Scientist: The target is UPF0235 protein HXX20_03165, from unclassified Chloroflexota.

Target sequence: MMNEDVIQADSGGVTLKVRVAPRSAKNGVAGLVEGALKITLTAPPVDGAANEALIETLAKLCRLRKSDITILSGHTARQKRVRLAGANLEKVKKALGLN

Starting nanobody, numbered sequentially: EVQLVESGGGLVQAGGSLRLSCAASGRIDSSLLIGWFRQAPGKERTFVARIYGGDGSTYYADSVKGRFTISRDNAKNTVYLQMNSLKPEDTAIYYCAAWFIDADGGREYYWGQGTQVTVSS

Structure prediction before any mutation:
Amino acid sequence: MMNEDVIQADSGGVTLKVRVAPRSAKNGVAGLVEGALKITLTAPPVDGAANEALIETLAKLCRLRKSDITILSGHTARQKRVRLAGANLEKVKKALGLN
Amino acid sequence: EVQLVESGGGLVQAGGSLRLSCAASGRIDSSLLIGWFRQAPGKERTFVARIYGGDGSTYYADSVKGRFTISRDNAKNTVYLQMNSLKPEDTAIYYCAAWFIDADGGREYYWGQGTQVTVSS
């Protein structure tokens, strides 16, 4: 069974465990690291820049509005929990290469 | 630019096994997905399996789960597809592909030349 702790759904949307890799060549998905989805970001590893880039990257990949995406925990850490409000599990899996 | 060369195809009887190899040249970074697609005669190319360049996580099409295994050798820049319990419906040209899940660029694929797999009864 694929890494269920990485992506979880309930009636209100989808929650992800992510690990951000700032200062990368691309904004995208780079597999899994210790139960978290690795997200590469071109943004520098400073305060809000990485968090804004994460939200933008997930919005583009999953075709969601930025307002639907909330960092639940890990605001100053590389490993974060992220909520995708109203998102469909199967569509998110397809978009992020988890299917 | 990634260049891909497949090998290991051939003729095999149903129930048999084959191992396909995909040698990659050029840069393989952690963002790169490498995988296999296949195209049966008269049909469209379909997904078989993929593996990430970074963490090595895998994913399989339902039709091959439990029978096929994708793996990689980082030292050789090579990805393998172990194909067990082969069936006549697995007959196809098997293509190695590489791509990224890129928020800005979409899915751009780099393709190998293909290797024929024929499964006879």

All structures and binding outcomes here are computed rather than measured.

Does the design with L to F at position 33 and D to E at position 55 show enhanced affinity over the starting sequence?

Colleague: Yes, greatly enhanced in the prediction, so it becomes the parent sequence. In CDR1, L33 has no steady contact, whereas F33 lies against the target's strand at V29 and G31. In CDR2, E55 gives up D55's contacts with target G31 and L32. The pose shifts: binder D29 forms a salt bridge with target K38, and binder S31 pairs backbones with target L32. A flat ring plausibly suits the surface over a glycine, but the two swaps' effects can't be separated.

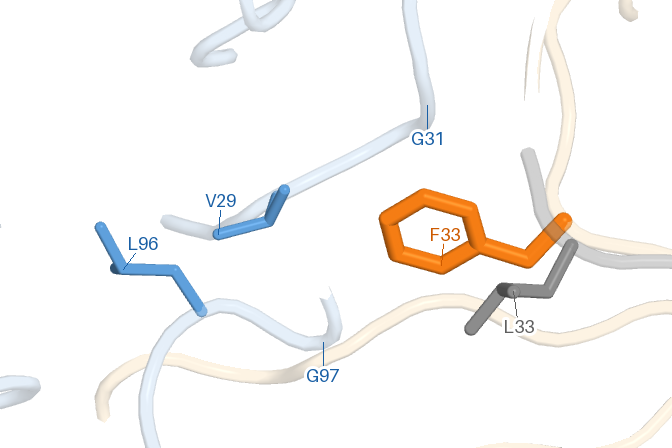
L to F at position 33 near target V29 and G31, with the old binder laid onto the new pose, the old side chain gray, the new one orange and target residues blue. Throughout, dashed lines are the polar contacts of just the one model drawn; the text counts only contacts that most of the models share.

Scientist: How does binding shift, if at all, with F to W at position 33?

Colleague: It is predicted to shift downward. W33 keeps target V29 and G31, adds A30 and G97, and hydrogen bonds to G97's backbone. Binder Y52 loses its packing against G97, so the larger ring may gain contacts at a neighbor's expense.

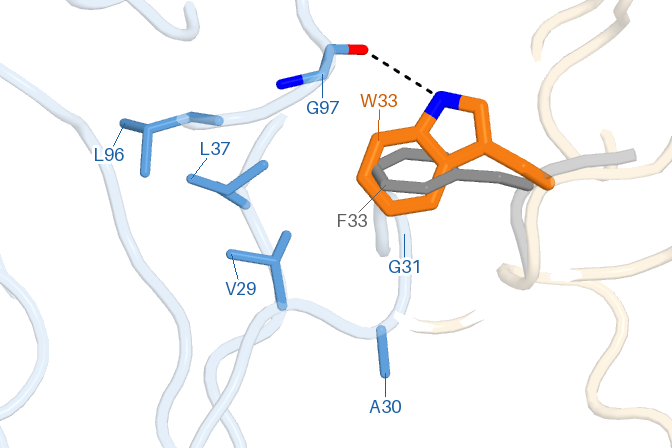
F to W at position 33, beside target V29, A30, G31 and G97.

Scientist: Say whether F to V at position 33, with F to I at position 100, raises binding.

Colleague: It doesn't; predicted binding falls sharply, and no reliable pose emerges. In the parent, F33 covers target V29 and G31, while F100 in CDR3 spans target K26 through A30 and T40. Smaller branched side chains probably can't cover that area, though either swap could be responsible.

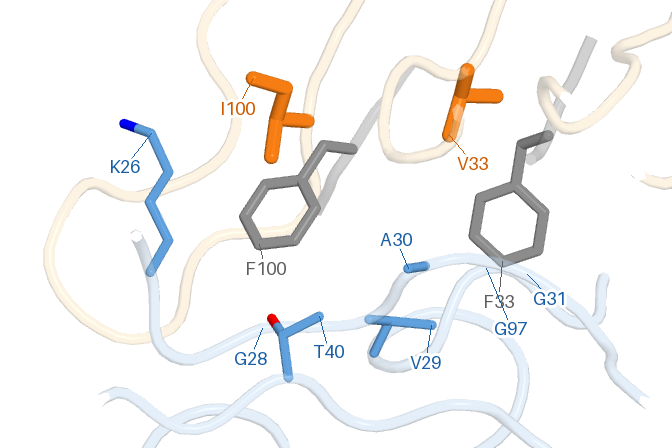
F to V at position 33 and F to I at position 100, with target K26, V29, A30, G31 and T40.

Scientist: Does G to L at position 53 push affinity up or down?

Colleague: Far down, in the model. G53 in CDR2 only grazes target L32, and leucine finds no steady partner. The binder shifts, losing D29's salt bridge and S31's backbone bond. Perhaps this loop needs glycine's small size or flexibility.

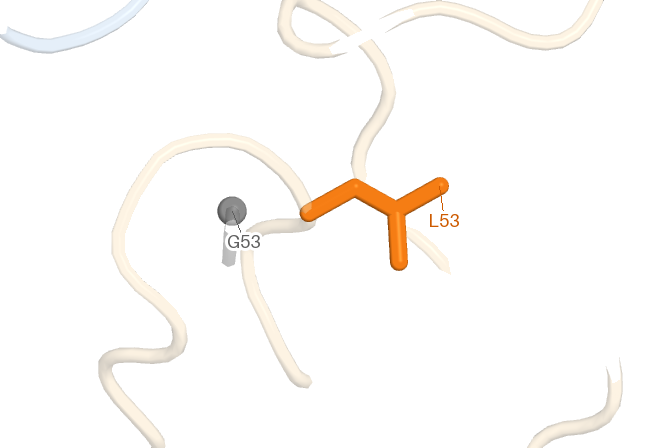
G to L at position 53, with the old binder laid onto the new pose and no target residue close enough to draw.

Scientist: Does F to Y at position 33 improve affinity over the parent sequence?

Colleague: No, predicted affinity is much diminished. Y33 keeps target V29 and G31, reaches G97 and hydrogen bonds to L96's backbone. But binder Y52 loses its packing on G97, as with tryptophan, and binder D102 loses a salt bridge to target K26. The new bond may not repay the cost of fitting a hydroxyl here.

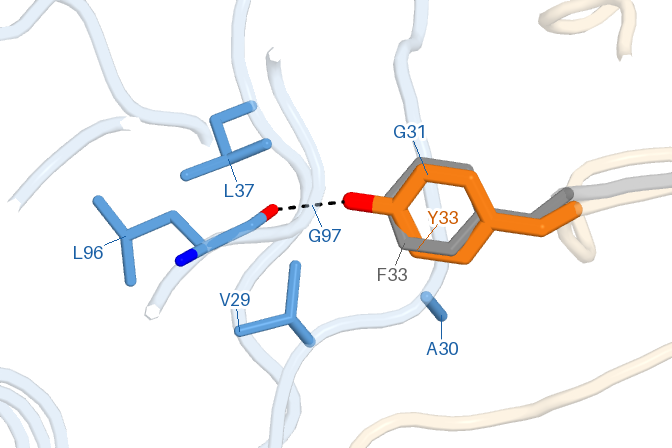
F to Y at position 33, beside target V29, G31, L96 and G97.

Scientist: How does binding shift with S to V at position 31 and L to I at position 32?

Colleague: It shifts steeply downward in the prediction. Binder S31 pairs backbones with target L32 and touches V33, whereas valine merely brushes target A30. The binder's residue 32 moves from target A30 to V29 and G97, while F33's packing and D29's salt bridge disappear. Adjacent beta-branched residues may distort CDR1, but neither swap can be singled out.

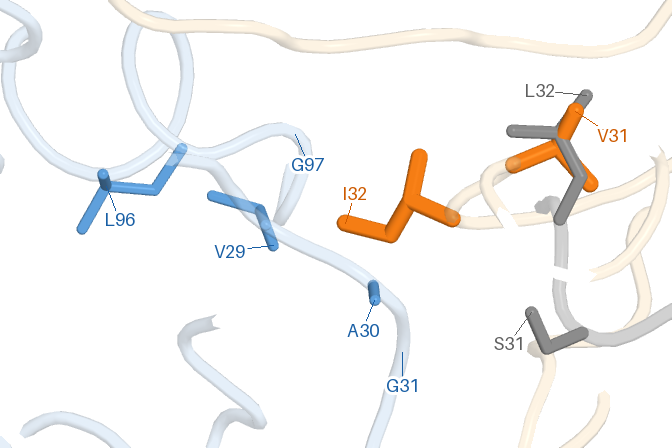
S to V at position 31 and L to I at position 32 near target V29, A30 and G97, with the old binder laid onto the new pose.

Scientist: Tell me whether R to Y at position 50 raises binding.

Colleague: It doesn't; it greatly lowers predicted binding and leaves the pose uncertain. R50 in CDR2 hydrogen bonds to the backbone of N99, at the end of the target chain. A rigid, neutral tyrosine presumably can't replace that long, flexible, charged donor.

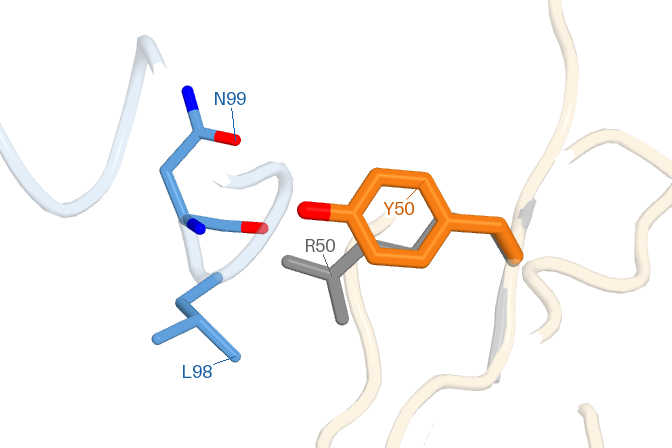
R to Y at position 50 near target L98 and N99, with the variant laid onto the earlier design's pose.

Scientist: I'd welcome your opinion on whether Y to F at position 52 pushes affinity up or down.

Colleague: Up, by the prediction, and this becomes the parent sequence. Y52 in CDR2 rests against target L32, G97 and L98, hydrogen bonding to G97's backbone. F52 gives up that bond, keeps both leucines and reaches target M2. These greasy neighbors seem to prefer a nonpolar ring. The gain comes despite binder D102 losing its salt bridge to target K26.

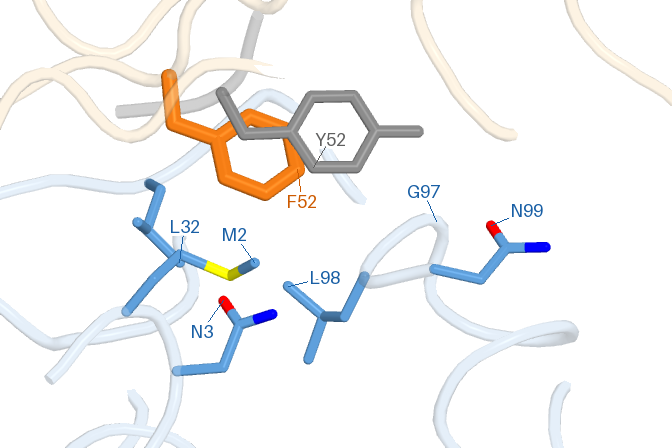
Y to F at position 52, among target M2, L32, G97 and L98.

Scientist: Does S to G at position 57, with A to D at position 103, enhance affinity over the parent sequence?

Colleague: No, modelled affinity is diminished. Glycine loses S57's contact with target M2. In CDR3, D103 keeps alanine's backbone bond to target N27 and adds a salt bridge to K60 on a target helix. An exposed salt bridge may be worth little against lost packing and a looser CDR2, but the swaps aren't separated.

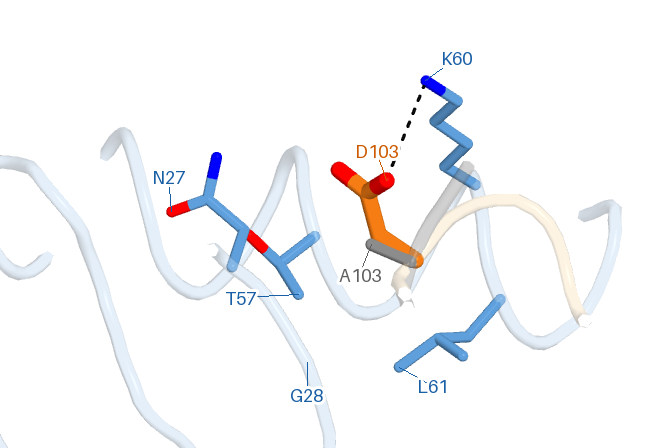
A to D at position 103, near target N27 and K60.

Scientist: Could you tell me how binding shifts with G to R at position 53?

Colleague: The prediction shifts far downward. Arginine replaces glycine's light touch on target L32 with no lasting contact. The pose moves, again costing D29's salt bridge and S31's backbone bond. Greasy and charged side chains do similar damage, which suggests a problem of space or backbone shape.

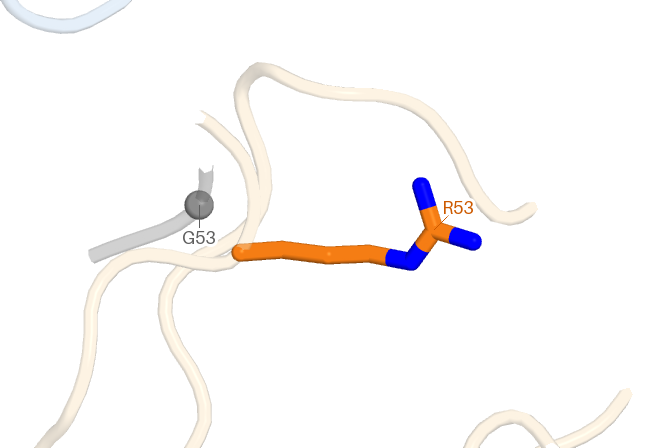
G to R at position 53, with the old binder laid onto the new pose and no target residue near enough to show.

Scientist: Say whether A to P at position 103 raises binding.

Colleague: It doesn't; it lowers computed binding. P103 touches target N27 and K60, but A103's backbone hydrogen bond to N27 is gone. Proline has no amide hydrogen and restricts the backbone, either of which could explain that. Binder S31 also loses packing on target L32, and binder E108 on target K26.

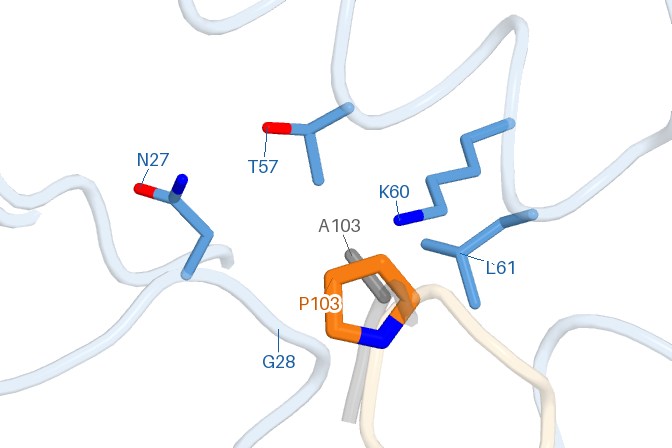
A to P at position 103, near target N27 and K60.

Scientist: Which way does I to W at position 101 push affinity?

Colleague: Strongly down in the model, with no dependable pose. I101 in CDR3 pairs backbones with target V29 and nestles against V29 and L96. Tryptophan is probably too bulky to sit there while keeping the backbones close.

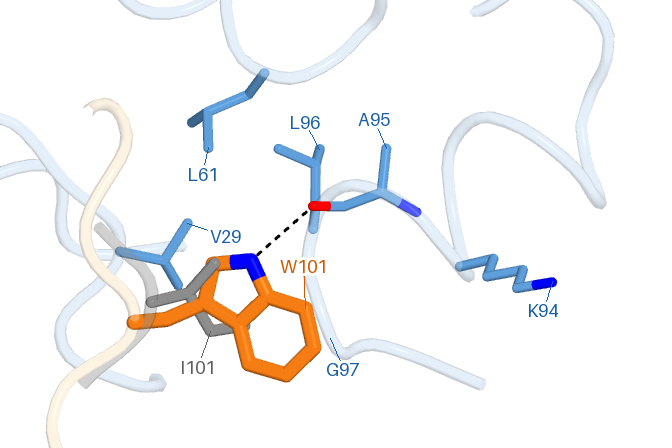
I to W at position 101, near target V29, L61 and L96.

Scientist: Does F to A at position 33 give enhanced affinity over the parent sequence?

Colleague: No, it is predicted to be diminished. Alanine loses the ring's contacts with target V29 and G31, and the binder resettles. Its G53 and E55 now make backbone bonds with target L32 in place of S31, and D29's salt bridge goes. That suggests F33 helps hold CDR1 against the strand.

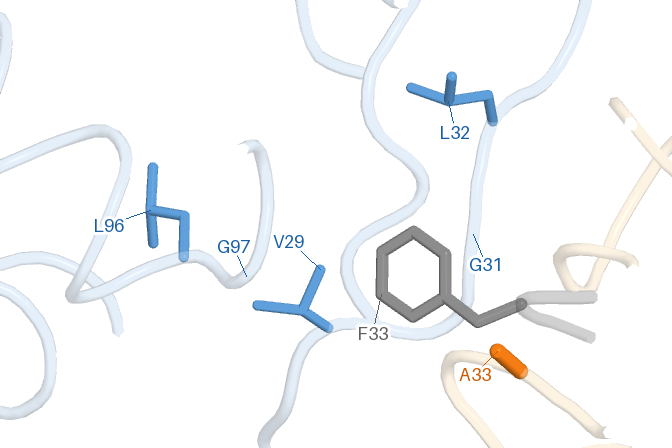
F to A at position 33, near target V29, G31 and L32.

Scientist: How does binding shift with R to Y at position 50 plus F to M at position 100?

Colleague: Predicted binding shifts far downward, and the model settles on no clear pose. R50 only grazes target N99 in this parent, while F100 covers target K26 through A30 and T40. Methionine lacks that flat face, but tyrosine at 50 is very damaging alone in the earlier design, so this says little about methionine.

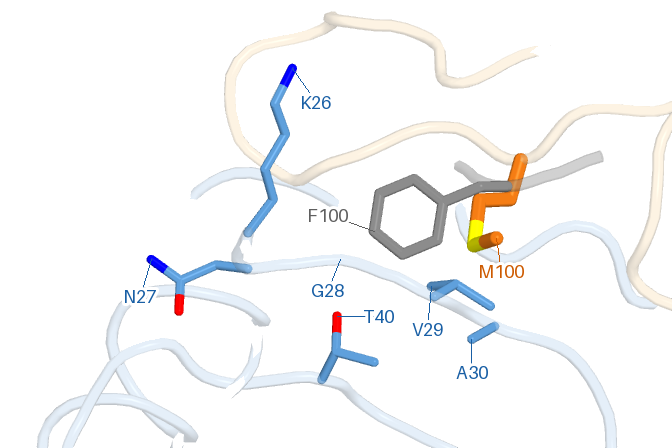
F to M at position 100, over target K26 through A30 and T40.

Scientist: Tell me whether D to N at position 102 raises binding.

Colleague: It does in the prediction, and this becomes the parent sequence. Both versions of this CDR3 residue only skim target K26, N27, G28 and L61. Elsewhere, binder F33 gains contact with target G97, and binder E108 loses packing on K26. The contacts don't explain the gain, though a neutral amide may be easier to shield from water than an unpaired charge.

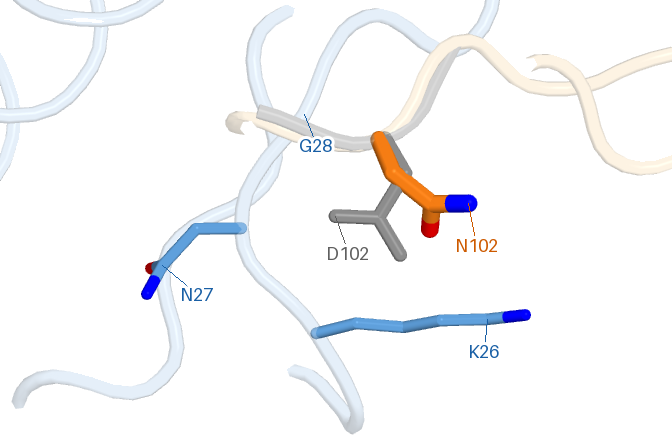
D to N at position 102, beside target K26, N27 and G28.

Scientist: Does F to Y at position 52 push affinity up or down?

Colleague: Down, as modelled. Tyrosine keeps target L32 and L98 and restores the hydrogen bond to G97's backbone, but binder S57 loses contact with target M2. This agrees with the earlier swap in the opposite direction: the hydroxyl seems to cost more than its bond returns.

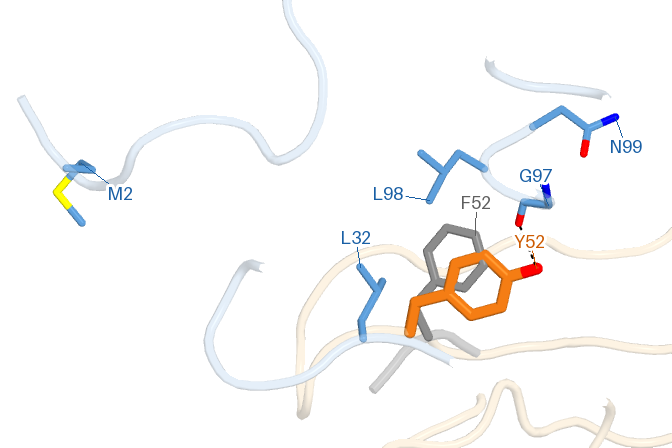
F to Y at position 52, among target M2, L32, G97 and L98.

Scientist: Does F to I at position 100 enhance affinity over the parent sequence?

Colleague: No, computed affinity is greatly diminished. F100 spreads across target K26 through A30 and T40, while isoleucine touches only A30. Binder F33 also loses target G97. Hydrophobicity alone seems insufficient without the ring's breadth, and this swap could account for much of the earlier loss when paired with valine at 33.

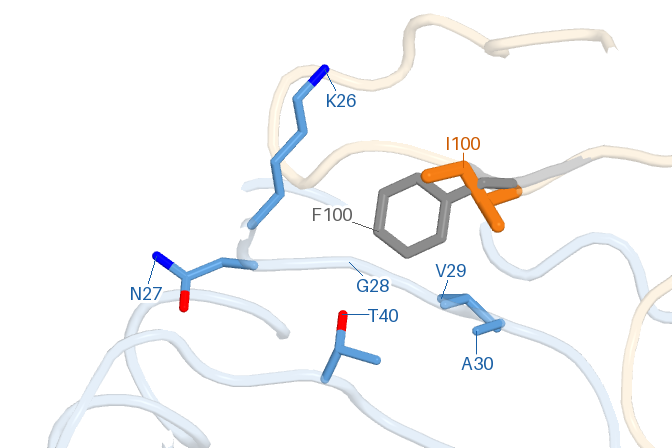
F to I at position 100, over target K26 through A30 and T40.

Scientist: Which design is best overall?

Colleague: The one combining L to F at position 33, Y to F at position 52, D to E at position 55 and D to N at position 102. It is predicted to bind far better than the start, with a confidently modelled interface.

Final sequence: EVQLVESGGGLVQAGGSLRLSCAASGRIDSSLFIGWFRQAPGKERTFVARIFGGEGSTYYADSVKGRFTISRDNAKNTVYLQMNSLKPEDTAIYYCAAWFINADGGREYYWGQGTQVTVSS

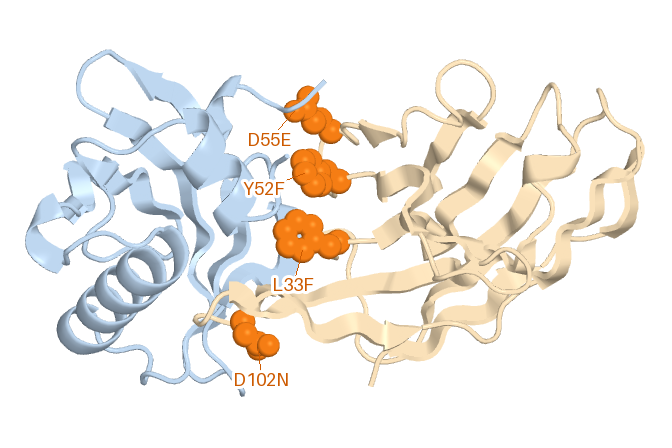
The whole final complex, with the target pale blue, the binder pale orange and side chains that differ from the start as orange spheres.

Scientist: What does this target want from a binder?

Colleague: The predictions favor flat, nonpolar rings and backbone pairing along the target's stretch from K26 to V33. Binder F100 covers K26 through A30, F33 covers V29 through G31, and F52 meets target L32, G97 and L98. Between them, binder S31, I101 and A103 make backbone bonds to target L32, V29 and N27 respectively, with I101 supplying a compact hydrophobic side chain.

The predictions also favor glycine at 53, arginine at 50 reaching target N99, and neutral asparagine over aspartate at 102. Binder D29 and E108 pair with target K38 and K26, and binder E55 and S57 meet the target's N-terminus, though their individual worth is untested.

They argue against hydroxyls on the rings at 33 and 52, a larger or much smaller residue at 33, isoleucine at 100, bulk at 53 or 101, and proline at 103. An added hydrogen bond or salt bridge is no assurance of better predicted binding when nearby packing is lost.